Client: The target is UPF0250 protein HKO88_09215 from a Xanthomonadales bacterium.

Target sequence: MASVNPPKNTQNEQETLFEFPCKFPVKAMGRDEKSLEALVTGIVLRHAELWMDEPVTTIPSSSGTYLSVTVTIEATSKPQLDRIYQDLTDCEQVLIAL

Starting minibinder: QMTKEERREFLRAFLENVVEQFLEEPSYRFLLKERVFYQFRRYGFPASFAEEFFKDLSNAPTPEEKKKVKKSAIEYIERQ

Consultant: Every structure and outcome here is a computed prediction, with no lab measurement behind it.

Client: Before I order E9H, does it hurt predicted binding?

Consultant: Yes, binding suffers. In the binder's first helix, E9 hydrogen-bonds to target S63 and T65 and rests against Y66. Histidine keeps only Y66, so those hydroxyls probably suit a carboxylate better.

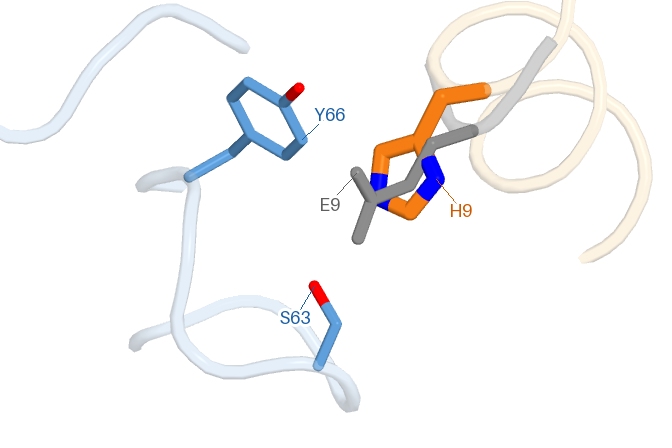
E9H near target S63 and Y66, with the old side chain gray, the new one orange and target residues blue. Only one of the repeated predictions is pictured each time, with dashes for its possible hydrogen bonds; the description keeps to bonds found in a majority of the models.

Client: Which way does predicted affinity move with F10L and Y28Q?

Consultant: Sharply upward, so this mutant becomes the parent sequence. In the first helix, leucine keeps phenylalanine's contacts with target Y66, L95 and I96 but leaves M29. In the loop, glutamine, like tyrosine, touches target F18 and F24 and hydrogen-bonds to the K23 backbone. Smaller side chains may fit more easily, but neither edit can take the credit alone.

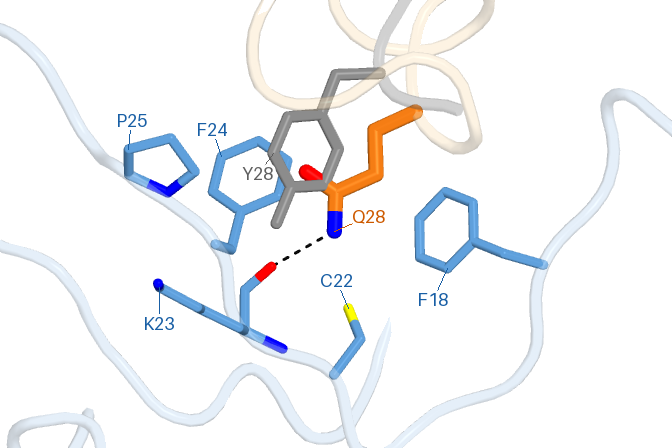
Y28Q with target F18, C22, K23, F24 and P25.

Client: Where does the mutant with F14L and E25D stand against the parent sequence?

Consultant: Behind it, in the predictions. F14, in the first helix, covers target M29, I96 and L98, and leucine misses M29. In the loop, the shorter aspartate loses glutamate's contact with target P25. Either loss could matter.

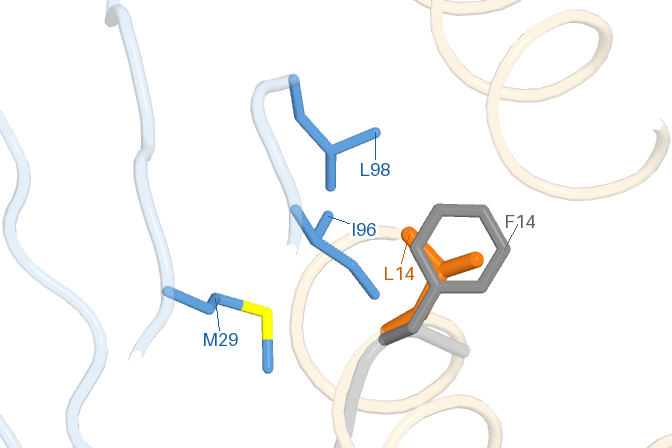
F14L with target M29, I96 and L98.

Client: Weaker or stronger with E34Q and Y43V?

Consultant: Predicted to be much weaker. Both sit in the second helix. Neutral glutamine gives up E34's salt bridge to target K78, though it also ends a likely repulsion from D82. Valine loses Y43's hydrogen bond to the target L95 backbone and its packing against I96. The blame can't be divided.

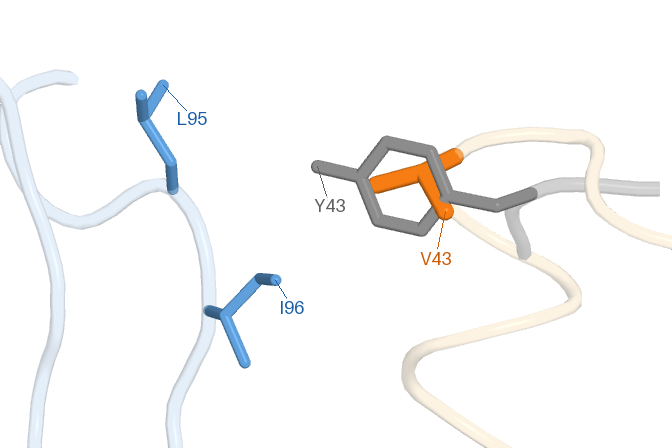
Y43V with target L95 and I96.

Client: What does L32M do to predicted binding?

Consultant: Decline, and a steep one. L32, in the second helix, lies against target L98, whereas methionine finds no lasting contact. Binder R35 also loses its hydrogen bond to the target A97 backbone. Leucine's branched shape may steady this area better than a flexible chain.

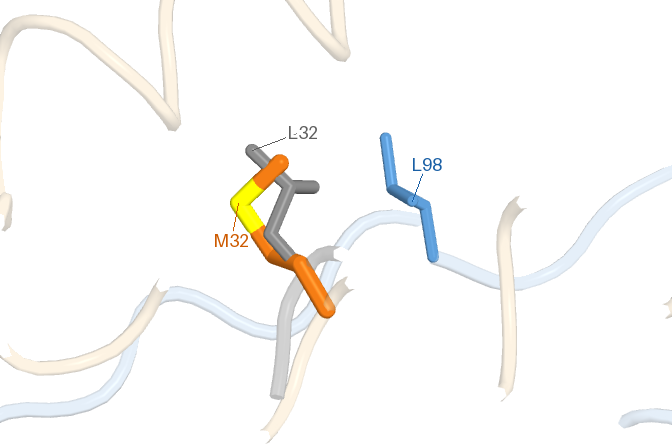
L32M with target L98.

Client: What's the binding outcome of R35L?

Consultant: A predicted reduction. Leucine preserves this second-helix position's packing against target Y85 and L98, but its side chain cannot replace arginine's hydrogen bond to the A97 backbone. The site seems to want a polar tip too.

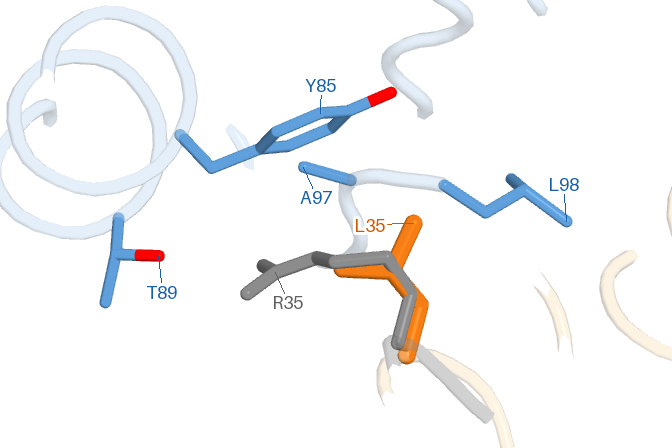
R35L with target Y85, T89, A97 and L98.

Client: Before I order L10P, does it hurt binding?

Consultant: Yes, badly, by prediction. Proline still touches target Y66 and I96 but loses L95. Lacking a backbone NH, it may also distort the first helix, which would fit binder F14 slipping off target M29.

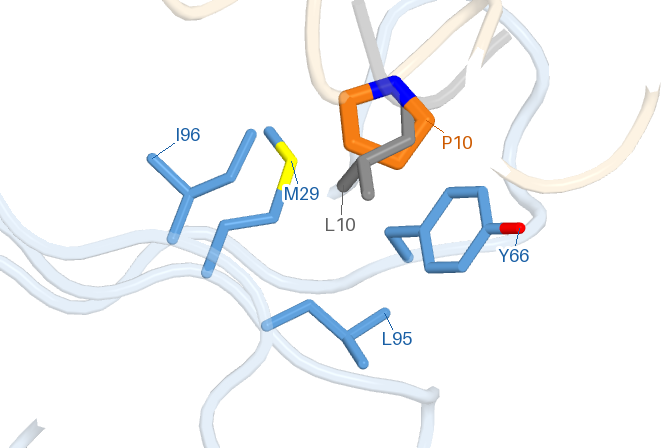
L10P with target M29, Y66, L95 and I96.

Client: Which way does affinity move with F14V?

Consultant: Downward, in the model. Of the ring's three target partners, valine keeps only I96, losing M29 and L98. It is probably too small to span this hydrophobic patch.

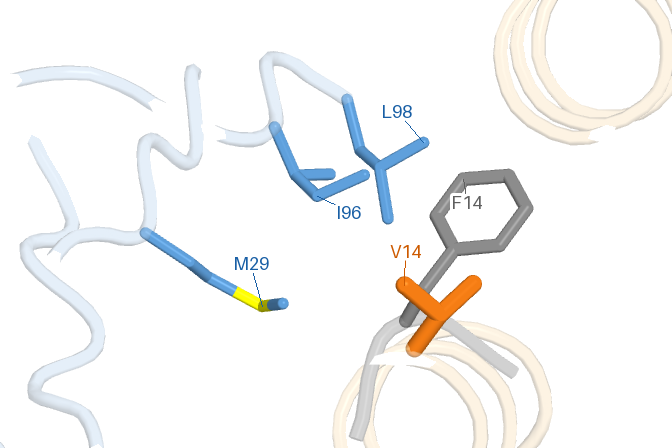
F14V with target M29, I96 and L98.

Client: Where does the mutant with F14L and N17A stand?

Consultant: Behind the parent sequence in predicted binding. Leucine again misses target M29. One helical turn along, alanine gives up N17's hydrogen bond to target S68 and only grazes K27. The effects can't be separated, though every mutant that shrinks F14 falls behind.

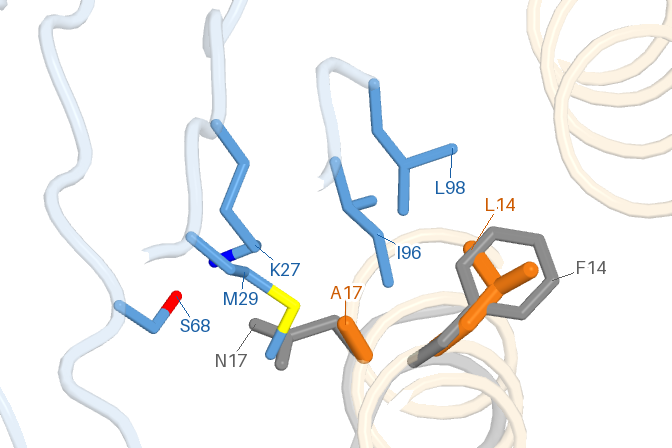
F14L and N17A with target K27, M29, S68, I96 and L98.

Client: Weaker or stronger with L31W?

Consultant: Weaker, as modelled. In the second helix, tryptophan retains leucine's contacts with target F18, F24 and K78 and adds Y85. However, binder E34 loses its salt bridge to K78, so the extra bulk may disturb its neighbours.

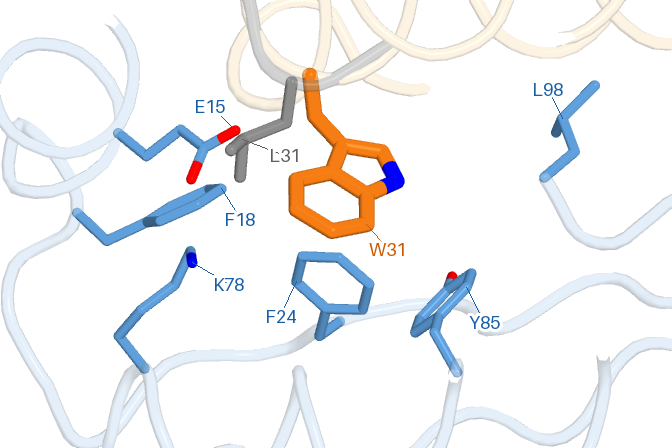
L31W with target E15, F18, F24, K78, Y85 and L98.

Client: A verdict on the predicted effect of E25K?

Consultant: Decline. Lysine still touches target P25 from the loop, but it brings a positive charge close to target K23. Repulsion is a plausible cause.

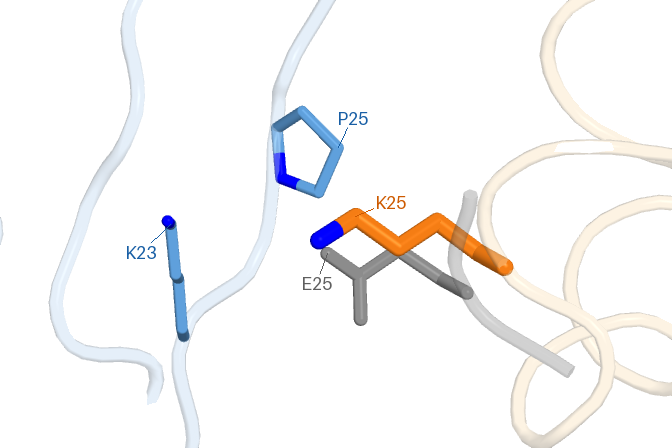
E25K with target K23 and P25.

Client: What's the binding outcome of E25F?

Consultant: A predicted improvement, and it joins the parent sequence. Glutamate packs only against target P25, while phenylalanine reaches K23 too. An uncharged ring can lie against proline and lysine's hydrocarbon stem, which may matter more here than pairing charges.

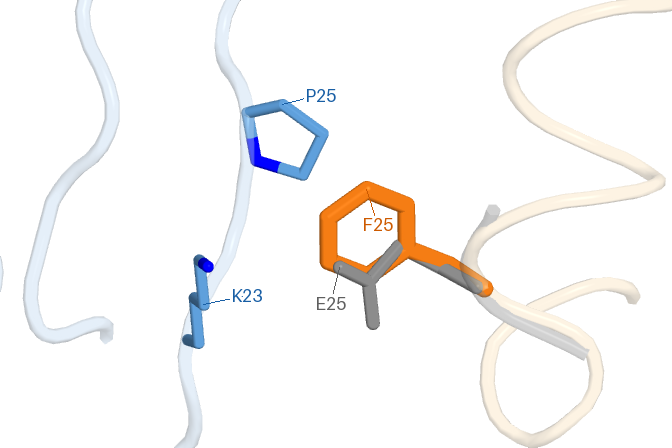
E25F with target K23 and P25.

Client: Before I order F30P, does it hurt binding?

Consultant: No, it's predicted to be essentially neutral, and the parent sequence stays. Proline drops F30's contact with target E15, which apparently adds little. This position is early in the second helix, where proline is often tolerated.

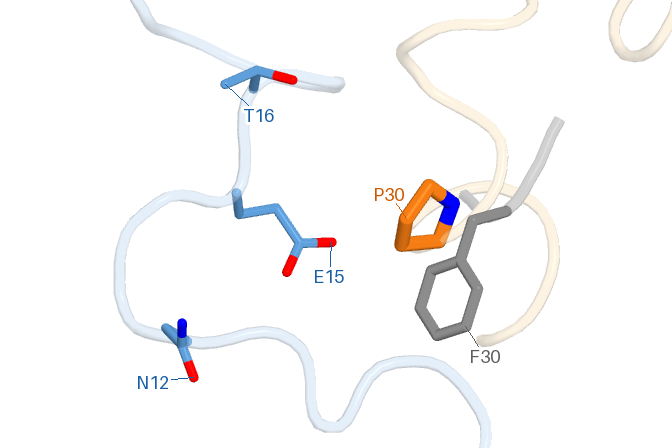
F30P with target N12, E15 and T16.

Client: Which way does affinity move with Q39N?

Consultant: Upward, by prediction, so it enters the parent sequence. This second-helix residue keeps its hydrogen bond to the target A97 backbone and stops packing against I96. A shorter amide might hold that bond with less freedom to lose, but the contacts alone don't explain the gain.

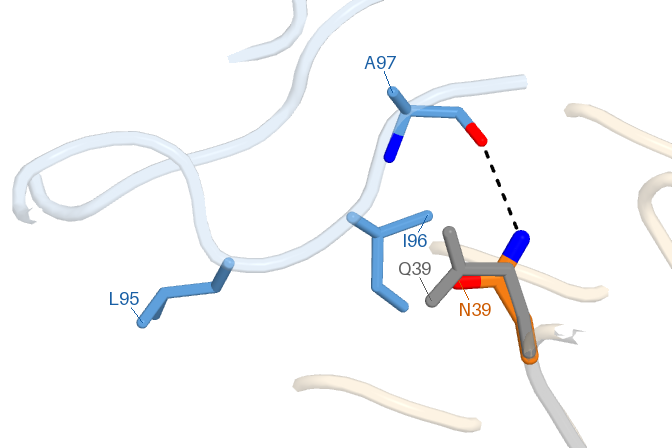
Q39N with target L95, I96 and A97.

Client: Where does the mutant with A13G and F30P stand?

Consultant: Level with the parent sequence in predicted binding, so neither edit is kept. A13, in the first helix, only brushes target M29 and S61, and glycine still brushes M29. F30 now rests on target F18, and proline gives that up. Both positions look peripheral.

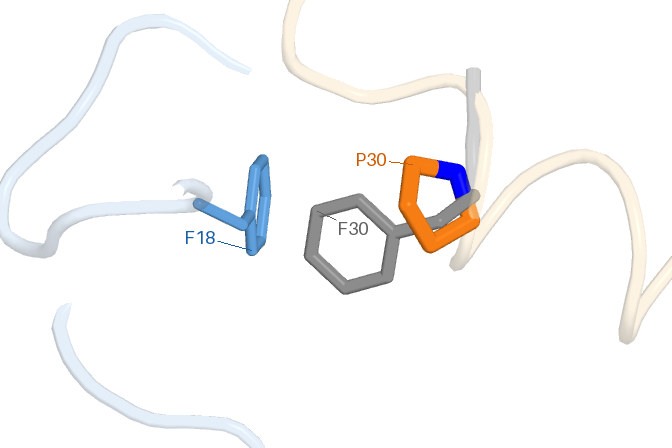
F30P with target F18.

Client: Weaker or stronger with L15I and N17D?

Consultant: Neither, the model says, and the parent sequence stands. Position 15, in the first helix, has no stable target contact either way. Aspartate, shaped much like asparagine, keeps the target S68 hydrogen bond and K27 contact while adding M29.

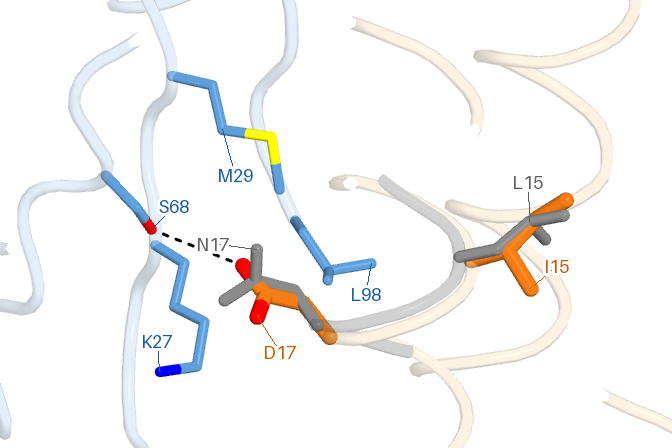
N17D and L15I with target K27, M29, S68 and L98.

Client: A verdict on the predicted effect of A13G alone?

Consultant: None, so it isn't kept. Removing the methyl group ends a faint touch on target S61 and leaves one on M29, so there is probably little to lose.

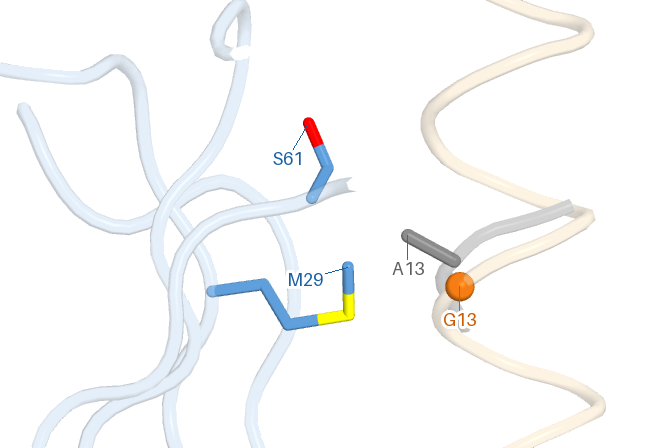
A13G with target M29 and S61.

Client: Which design comes out best, and what does this target want?

Consultant: The best carries F10L, E25F, Y28Q and Q39N, and is predicted to bind far better than the start, with a confidently modelled interface.

Its sequence is: QMTKEERRELLRAFLENVVEQFLEFPSQRFLLKERVFYNFRRYGFPASFAEEFFKDLSNAPTPEEKKKVKKSAIEYIERQ

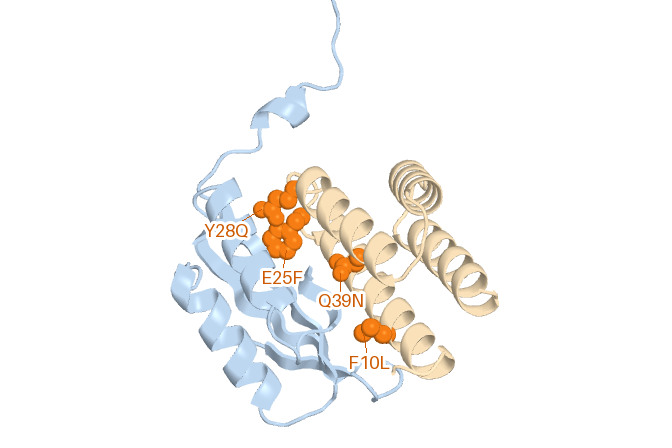
The final complex, with the target pale blue, the binder pale orange and side chains that differ from the start as orange spheres.

Consultant: The predictions favor hydrophobic cover for the target's strands: binder L10 against Y66, L95 and I96, a large ring at 14 spanning M29, I96 and L98, and leucine at 32. They also favor an aromatic at 25 against target K23 and P25, and L31 against target F18 and F24, beside Q28, whose benefit is seen only together with L10.

Around that, they favor hydrogen bonds from binder E9 to target T65, from N17 or D17 to target S68, and from R35 and N39 to the target A97 backbone. Binder E34 and Y43 look worth keeping, though they are changed only as a pair. Positions 13, 15 and 30 tolerate the edits tried.

The predictions argue against histidine at 9, proline at 10, smaller residues at 14, lysine at 25, tryptophan at 31, methionine at 32 and losing the polar tip at 35.